Student: The target is a DUF1330 domain-containing protein, with this sequence: MPSAYILANVEVTNAQQYEEYRRLSTVAMQKHGAEVCVRGGKVEVLEGDWSPKRVVLLRFPTTEQARAFYDSAEYQAARAARQGAAVMRMVLIEGV

The starting minibinder is: SPLERYARRAIEEMVERVLAKPPGEQLEAMFALQLQLMDELYRRIKAARGDDFDGDHVNAIDYYEDLYVRTVKRRLAEAAQ

Structure prediction before any mutation:
């Protein structure tokens, strides 16, 4: 079965409030088996007219586990804490 | 920088604490100390920066957390050889 990924492009608008989300989301990631592939690493744009700010890339063993993470009580609490602190664009992607 | 010096020393100490645990406890110890490292870095930056805490500081905390996790994994892999 293919791995699954959650990719987020994040624009942090209130960094202090965002730290509560970071803590809660880290607990959710640990509980639900997320592998952190990228989390706020330096971004270099190689091509295109865009400027990603903060990129998070998580890997899960399956799409079902990625969805379970997103729908979990732990992650939904993190989402609530994040409200108003970031512009979040997030997708679930099936890998190969 | 004073933050970088603190972070690297804290990481070295935490890595050794994980390695000192029985093998069946090492993963949970790594996770718990990761959260502790995040909290300690936040408190130190917040104490120094106050309301000037920003997205670059969020990324700096991520950098040291990632360094810690990768160092633990590398050291555990070396110990298993």
């Amino acid at each position: 079965m293919p791995s699954a990924y959650i990719l987020a492009n994040v624009e942090v608008t209130n960094a202090q409030q965002y730290e509560e989300y970071r803590r809660l989301s880290t607990v959710a990631m640990q509980k639900h088996g997320a592998e952190v592939c990228v989390r706020g690493g330096k971004v270099e744009v190689l091509e295109g007219d865009w400027s990603p700010k903060r990129v998070v890339l998580l890997r899960f063993p399956t799409t079902e586990q990625a969805r379970a993470f997103y729908d979990s009580a732990e992650y939904q609490a993190a989402r609530a804490a994040r409200q108003g602190a970031a512009v979040m664009r997030m997708v679930l992607i099936e890998g190969v | 920088s004073p933050l970088e010096r603190y972070a690297r020393r804290a990481i070295e100490e935490m890595v050794e604490r994980v390695l000192a645990k029985p093998p069946g406890e090492q993963l949970e110890a790594m996770f718990a100390l990761q959260l502790q490292l995040m909290d300690e870095l936040y408190r130190r930056i917040k104490a120094a920066r106050g309301d000037d805490f920003d997205g670059d500081h969020v990324n700096a905390i991520d950098y040291y957390e990632d360094l810690y996790v990768r160092t633990v994994k590398r050291r555990l892999a070396e110990a298993a050889q």

Tutor: Every structure and every change in binding here comes from computational prediction, and none from laboratory measurement.

Student: What happens in the first trial, with tryptophan in place of the binder's Asp62?

Tutor: It is predicted to be severely damaging. Asp62, on helix 3, forms salt bridges with the target's Arg22, Arg39 and Arg54. With tryptophan, the binder cannot be placed reliably, probably because this arginine cluster needs a compact, negatively charged partner. The starting design remains the current lead.

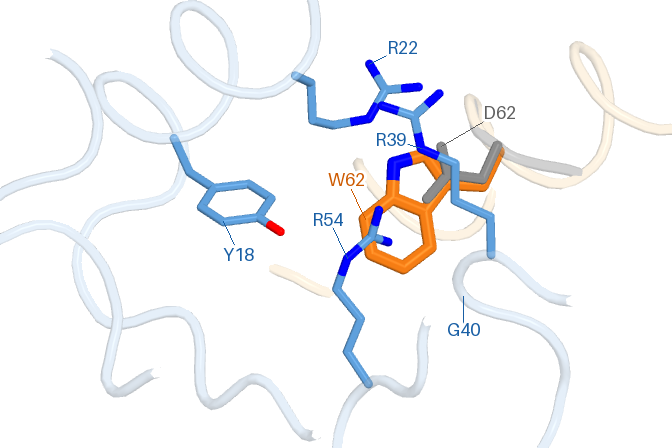
Tryptophan (orange) in place of Asp62 (gray), overlaid on the earlier design's pose, with target Arg22, Arg39 and Arg54 in blue. The close-ups each come from a single predicted structure, whose polar contacts are dashed; a bond that most other predictions lack is treated as absent in the text.

Student: What about phenylalanine in place of Tyr42, on the binder's helix 2?

Tutor: That is predicted to be tolerated, with no gain, so tyrosine stays. Either ring rests against the target's Glu19, suggesting that the hydroxyl adds little.

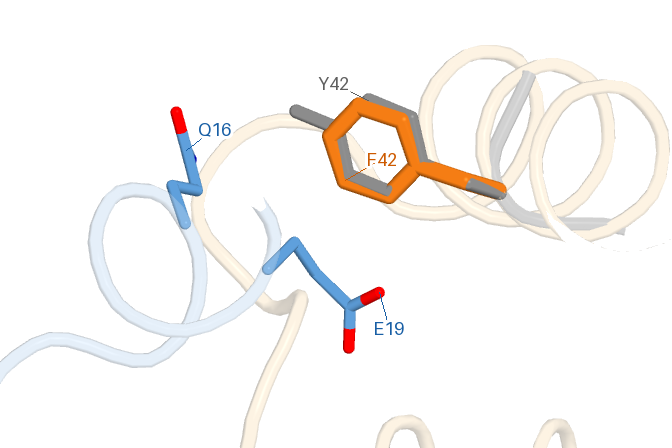
Phenylalanine in place of Tyr42, with target Gln16 and Glu19.

Student: And tyrosine in place of Phe53, in the binder's loop?

Tutor: The prediction is neutral, and the current lead stands. Phenylalanine lies against the target's Ala15, Gln16 and Glu19. Tyrosine keeps the first two contacts and hydrogen-bonds to Glu19 instead, apparently an even trade.

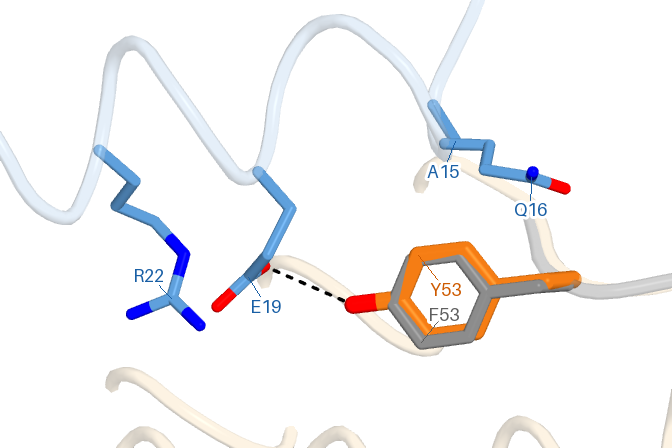
Tyrosine in place of Phe53, with target Ala15, Gln16 and Glu19.

Student: How does the binder fare with glutamate in place of Gly55?

Tutor: This replacement is predicted to be advantageous and joins the current lead. Glycine, on helix 3, only grazes the target's Ala15, whereas glutamate reaches target Val12, although binder Ile61 eases away from target Arg22. The added contact may help, as may glutamate's greater tendency to form a helix.

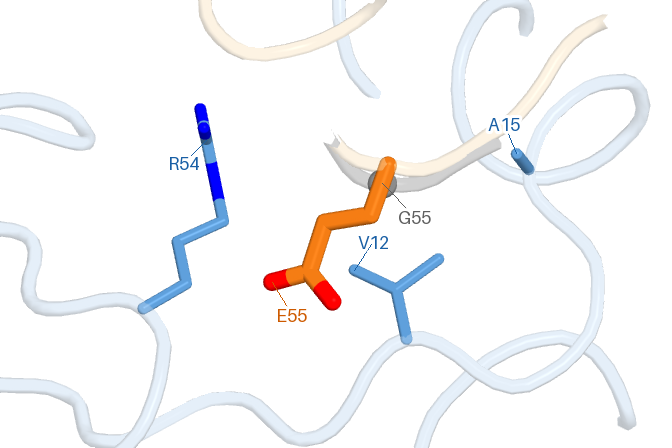
Glutamate in place of Gly55, with target Val12, Ala15 and Arg54.

Student: What does methionine in place of Ile61 do on that same helix?

Tutor: It is predicted to be damaging and is dropped. Isoleucine only brushes the target's Glu19 and Arg22. Methionine settles against Glu19, but binder Met38 loses its packing with target Arg23 and Thr26, as does binder Asp39 with Arg23. The new contact seems to cost helix 2 some of its fit.

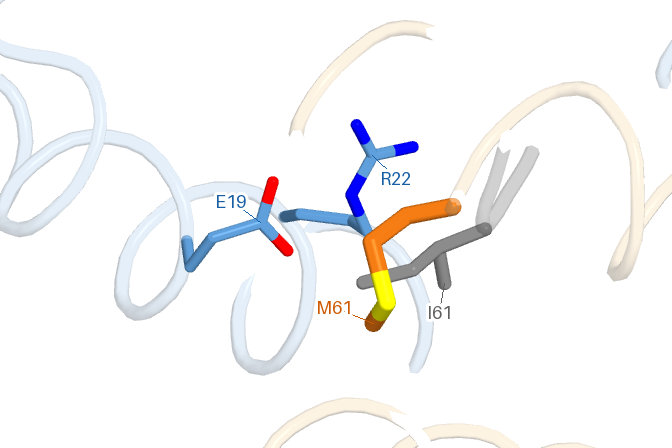
Methionine in place of Ile61, with target Glu19 and Arg22.

Student: Suppose the binder has glutamate in place of Tyr42?

Tutor: A damaging effect is predicted, so tyrosine stays. Glutamate still touches the target's Glu19, but puts a negative charge beside it where the ring is neutral, making repulsion a likely cause. Binder Lys46 also loses its hydrogen bond to target Gln16.

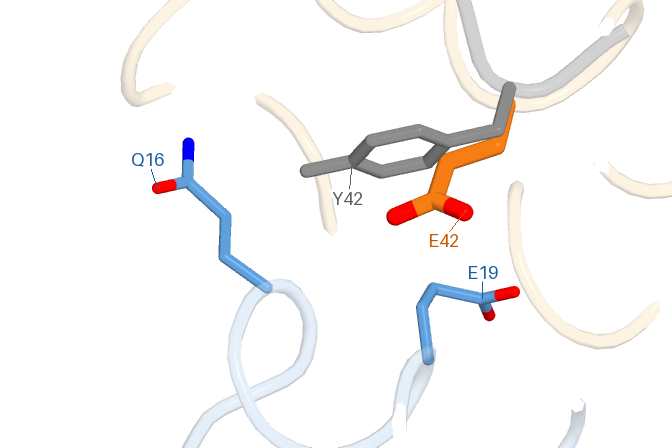
Glutamate in place of Tyr42, with target Gln16 and Glu19.

Student: What about threonine in place of Phe31, on the binder's helix 2?

Tutor: That is predicted to be highly damaging and is set aside. Both residues touch the target's Gln30, but the hydrogen bond from the binder's backbone to Gln30 disappears with threonine. So does the salt bridge between binder Glu65 and target Arg22. Threonine branches close to the backbone, which may unsettle the helix.

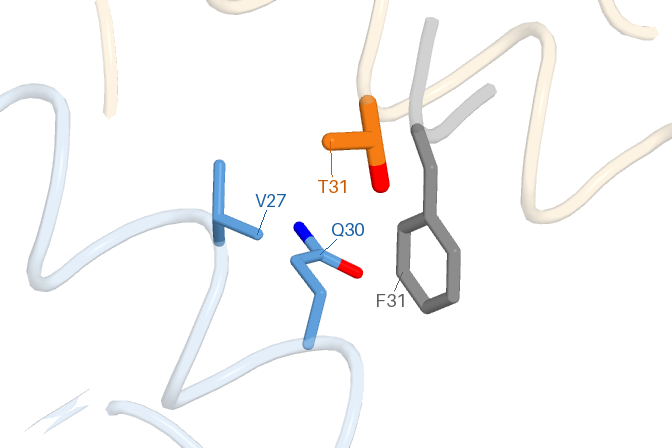
Threonine in place of Phe31, with target Val27 and Gln30.

Student: And alanine in place of Asp39, further along that helix?

Tutor: Heavy damage is predicted, so aspartate stays. Asp39 lies against the target's Arg23 and forms a salt bridge with it, while alanine makes no lasting contact. Binder Phe31 also loses its backbone hydrogen bond to target Gln30. The charge pair appears to anchor helix 2.

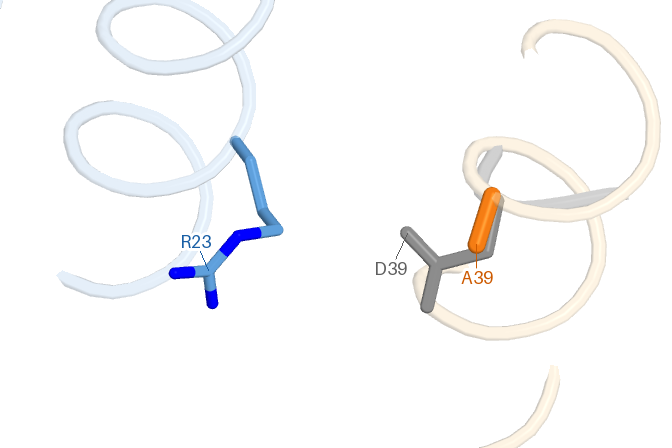
Alanine in place of Asp39, with target Arg23.

Student: What if the binder has both isoleucine in place of Phe31 and tryptophan in place of Ile61?

Tutor: Together they are predicted to be very damaging, and neither is kept. In the current lead, Phe31 engages target Gln30, and Ile61 skims target Glu19 and Arg22. The variant has no dependable bound arrangement, so contacts cannot tell us which replacement is responsible.

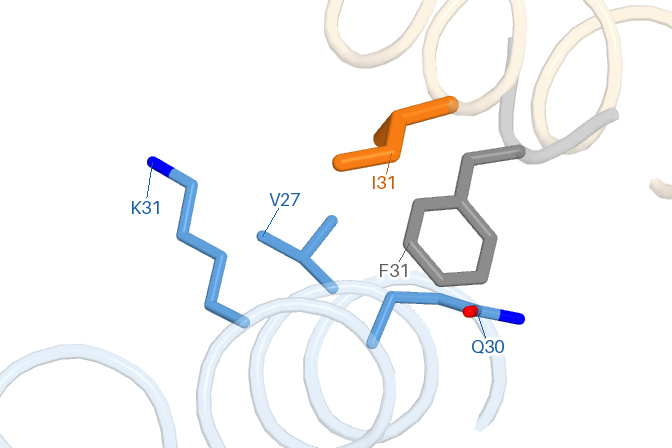
Isoleucine in place of binder Phe31, with the target's Val27, Gln30 and Lys31.

Student: How about arginine in place of Met38 with tyrosine in place of Lys46, both on the binder's helix 2?

Tutor: This pair is predicted to be strongly damaging and is discarded. Met38 nestles against the target's Arg22, Arg23 and Thr26. Arginine bonds to target Glu19 but brings positive charge close to Arg22, and binder Asp39 loses its salt bridge to Arg23. Tyrosine preserves lysine's contacts with target Gln16. Suspicion therefore falls on the arginine, though this trial does not isolate it.

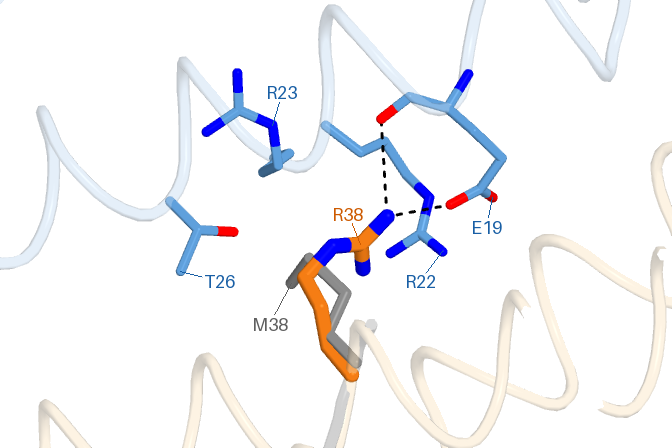
Arginine in place of Met38, with target Glu19, Arg22, Arg23 and Thr26.

Student: What comes of histidine in place of Gln34 and glutamine in place of Asp39 in the binder?

Tutor: The combination is predicted to be severely damaging, leaving the current lead unchanged. The original residues supply a hydrogen bond to target Gln30 and the salt bridge to target Arg23. No trustworthy complex emerges for the variant. Losing the charge at 39 would fit the alanine result, but either replacement could contribute.

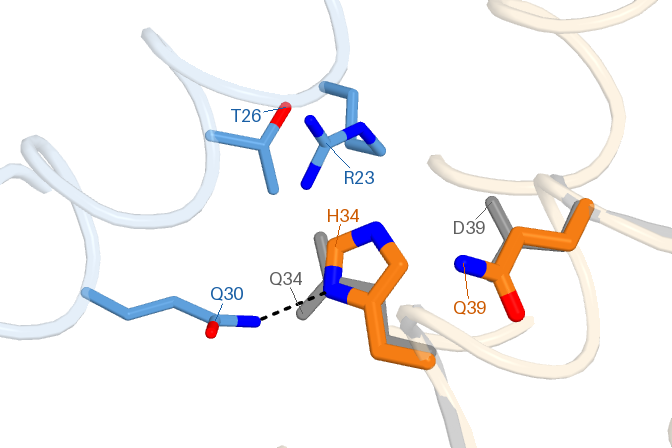
Histidine in place of Gln34 and glutamine in place of Asp39, with target Arg23, Thr26 and Gln30.

Student: And leucine in place of Asn59, on the binder's helix 3?

Tutor: It is predicted to be tolerated, though without a gain it is not adopted. Asparagine's hydrogen bond to target Arg54 gives way to packing against target Gly40 and Arg54. Binder Glu55 adds contacts with target Val12 and Lys53, while binder Asp62 and Glu65 each lose a salt bridge. These changes may cancel out.

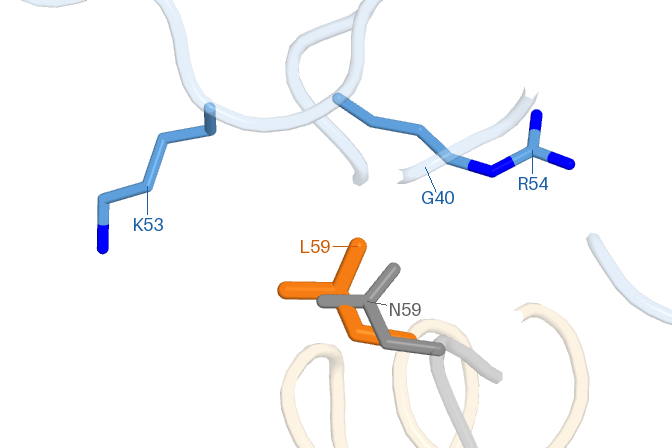
Leucine in place of Asn59, with target Gly40, Lys53 and Arg54.

Student: What happens with histidine in place of the binder's Asp62?

Tutor: Severe damage is predicted, and aspartate stays. As with tryptophan, the binder's position becomes uncertain. Histidine is smaller than tryptophan but mostly uncharged, so it presumably cannot replace the salt bridges to the target's arginine cluster either.

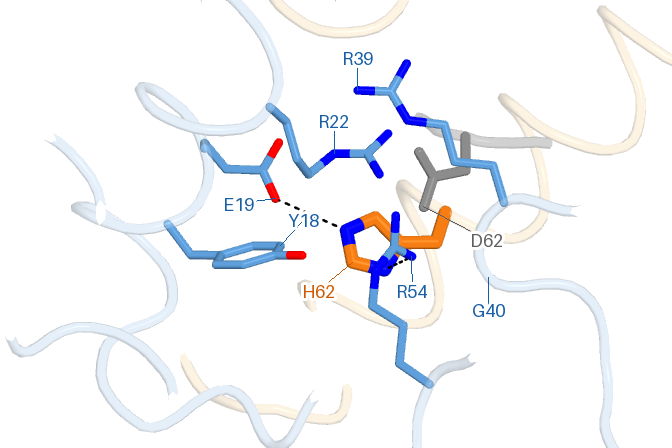
Histidine in place of Asp62, with target Arg22, Arg39 and Arg54.

Student: How does tyrosine in place of Val58 fare, on the binder's helix 3?

Tutor: It is predicted to be damaging, so valine remains. Valine fits against the target's Ala15, Tyr18 and Arg22, and tyrosine also reaches Val12 and Arg54. However, binder Phe53 loses its packing with target Glu19, and binder Glu55 with Val12. The large ring may displace its neighbours.

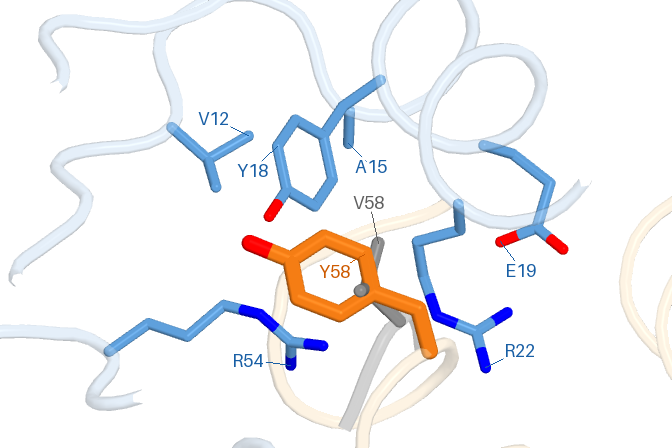
Tyrosine in place of Val58, with target Val12, Ala15, Tyr18, Arg22 and Arg54.

Student: What about a binder with lysine in place of Phe31 and phenylalanine in place of Tyr42?

Tutor: The pair is predicted to be advantageous, and both join Glu55 in the current lead. Lysine keeps the existing contacts with target Gln30 and adds a hydrogen bond to that residue's backbone, which suits its long, amine-tipped side chain. Phe42 touches target Gln16 as well as Glu19. Since Phe42 alone is neutral in the starting design, lysine is the likelier contributor, but it is not assessed separately.

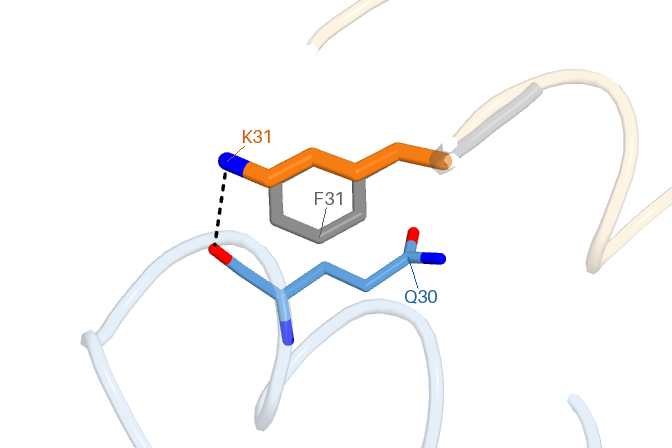
Lysine in place of Phe31, with target Gln30.

Student: And isoleucine in place of the binder's Gln34?

Tutor: That is predicted to be very damaging, so glutamine is retained. Isoleucine cannot make glutamine's hydrogen bond to target Gln30 and scarcely reaches the target. Binder Lys31 loses its bond to Gln30's backbone, and binder Leu35 its packing there. Gln34 seems to support this whole group of contacts.

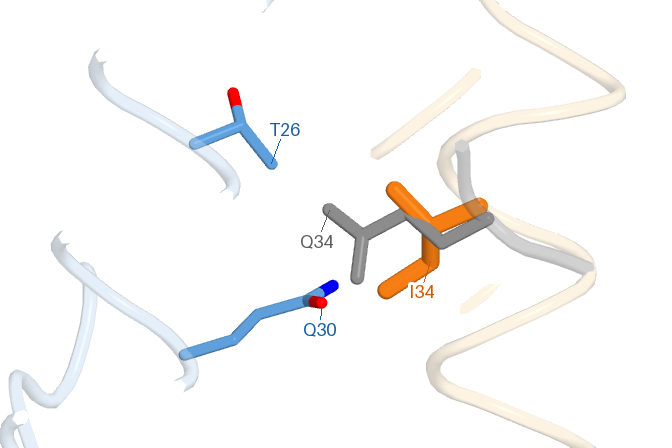
Isoleucine in place of Gln34, with target Thr26 and Gln30.

Student: What does histidine in place of Glu65 do, on the binder's helix 3?

Tutor: It is predicted to be tolerated, and the current lead stands. Glutamate's salt bridges to target Arg22 and Arg39 give way to glancing contacts. Binder Asp62 also loses its bridge to Arg39, but binder Asp66 forms one, which may compensate.

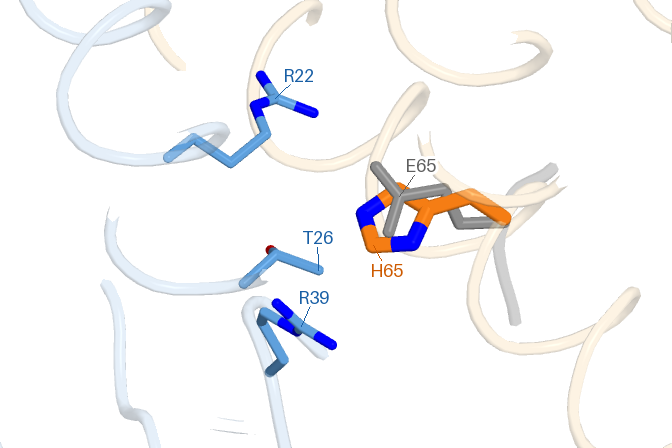
Histidine in place of Glu65, with target Arg22, Thr26 and Arg39.

Student: How about glycine in place of the binder's Met38?

Tutor: The prediction is advantageous, so Gly38 enters the current lead. Methionine's packing against target Arg22, Arg23 and Thr26 shrinks to a faint touch on Arg22, while binder Asp66 gains a salt bridge to target Arg39. The contacts do not readily explain the gain, and glycine usually destabilizes helices. Extra room for the target's arginines is one possibility.

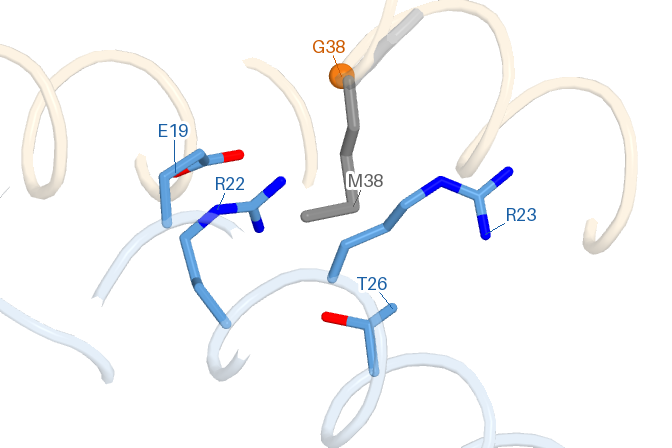
Glycine in place of Met38, with target Arg22, Arg23 and Thr26.

Student: What if the binder has glutamate in place of Asp39 and arginine in place of Glu65?

Tutor: Together they are predicted to be highly damaging, and neither is kept. Glutamate still touches target Arg23 but loses the salt bridge despite having aspartate's charge, perhaps because it is longer. Arginine replaces the bridges to target Arg22 and Arg39 with a nearby positive charge. Either change could account for the loss.

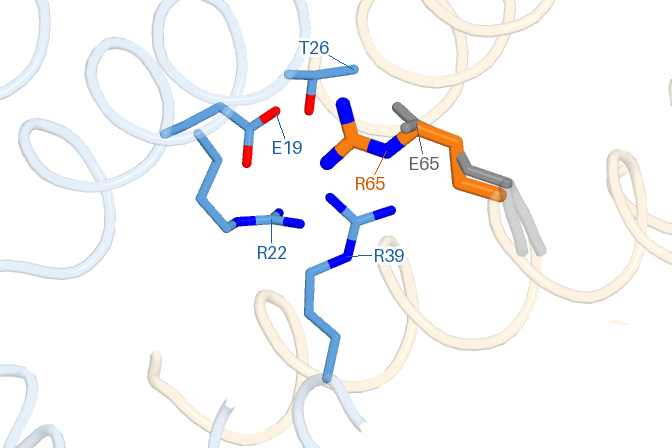
Arginine in place of Glu65, with target Arg22 and Arg39.

Student: Which design is best overall?

Tutor: The one carrying Lys31, Gly38, Phe42 and Glu55. It is predicted to be far better than the start, with a confidently modelled interface. Its sequence is: SPLERYARRAIEEMVERVLAKPPGEQLEAMKALQLQLGDELFRRIKAARGDDFDEDHVNAIDYYEDLYVRTVKRRLAEAAQ

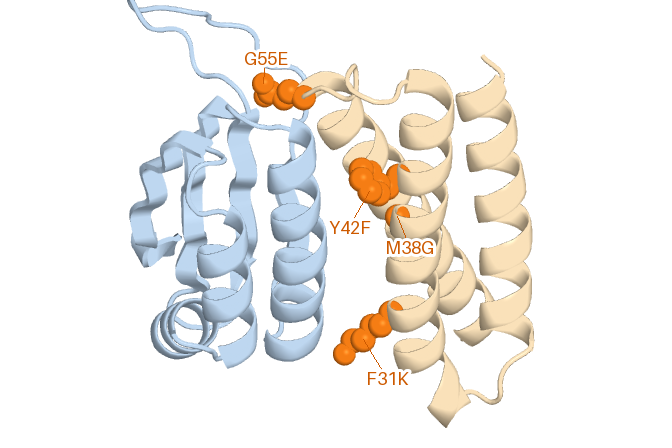
The final complex, with the target pale blue, the binder pale orange and the side chains that differ from the start as orange spheres.

Student: So what does this target want from a binder?

Tutor: The predictions favor short acidic side chains facing its arginines: binder Asp62 against target Arg22, Arg39 and Arg54, and binder Asp39 against target Arg23. The binder's Glu65 and Asp66 add salt bridges, though histidine is tolerated at 65. Around target Gln30, they favor hydrogen bonding from binder Gln34 and probably Lys31.

Elsewhere on the binder, they favor aromatic rings at 42 and 53, glutamate over glycine at 55, glycine over methionine at 38, compact valine at 58 and isoleucine over methionine at 61. Position 59 accepts asparagine or leucine. They argue against replacing Asp39 or Asp62, and against threonine at 31, isoleucine at 34, a bulky ring at 58, negative charge at 42 and, less certainly, positive charge at 38 or 65 beside the target's arginines.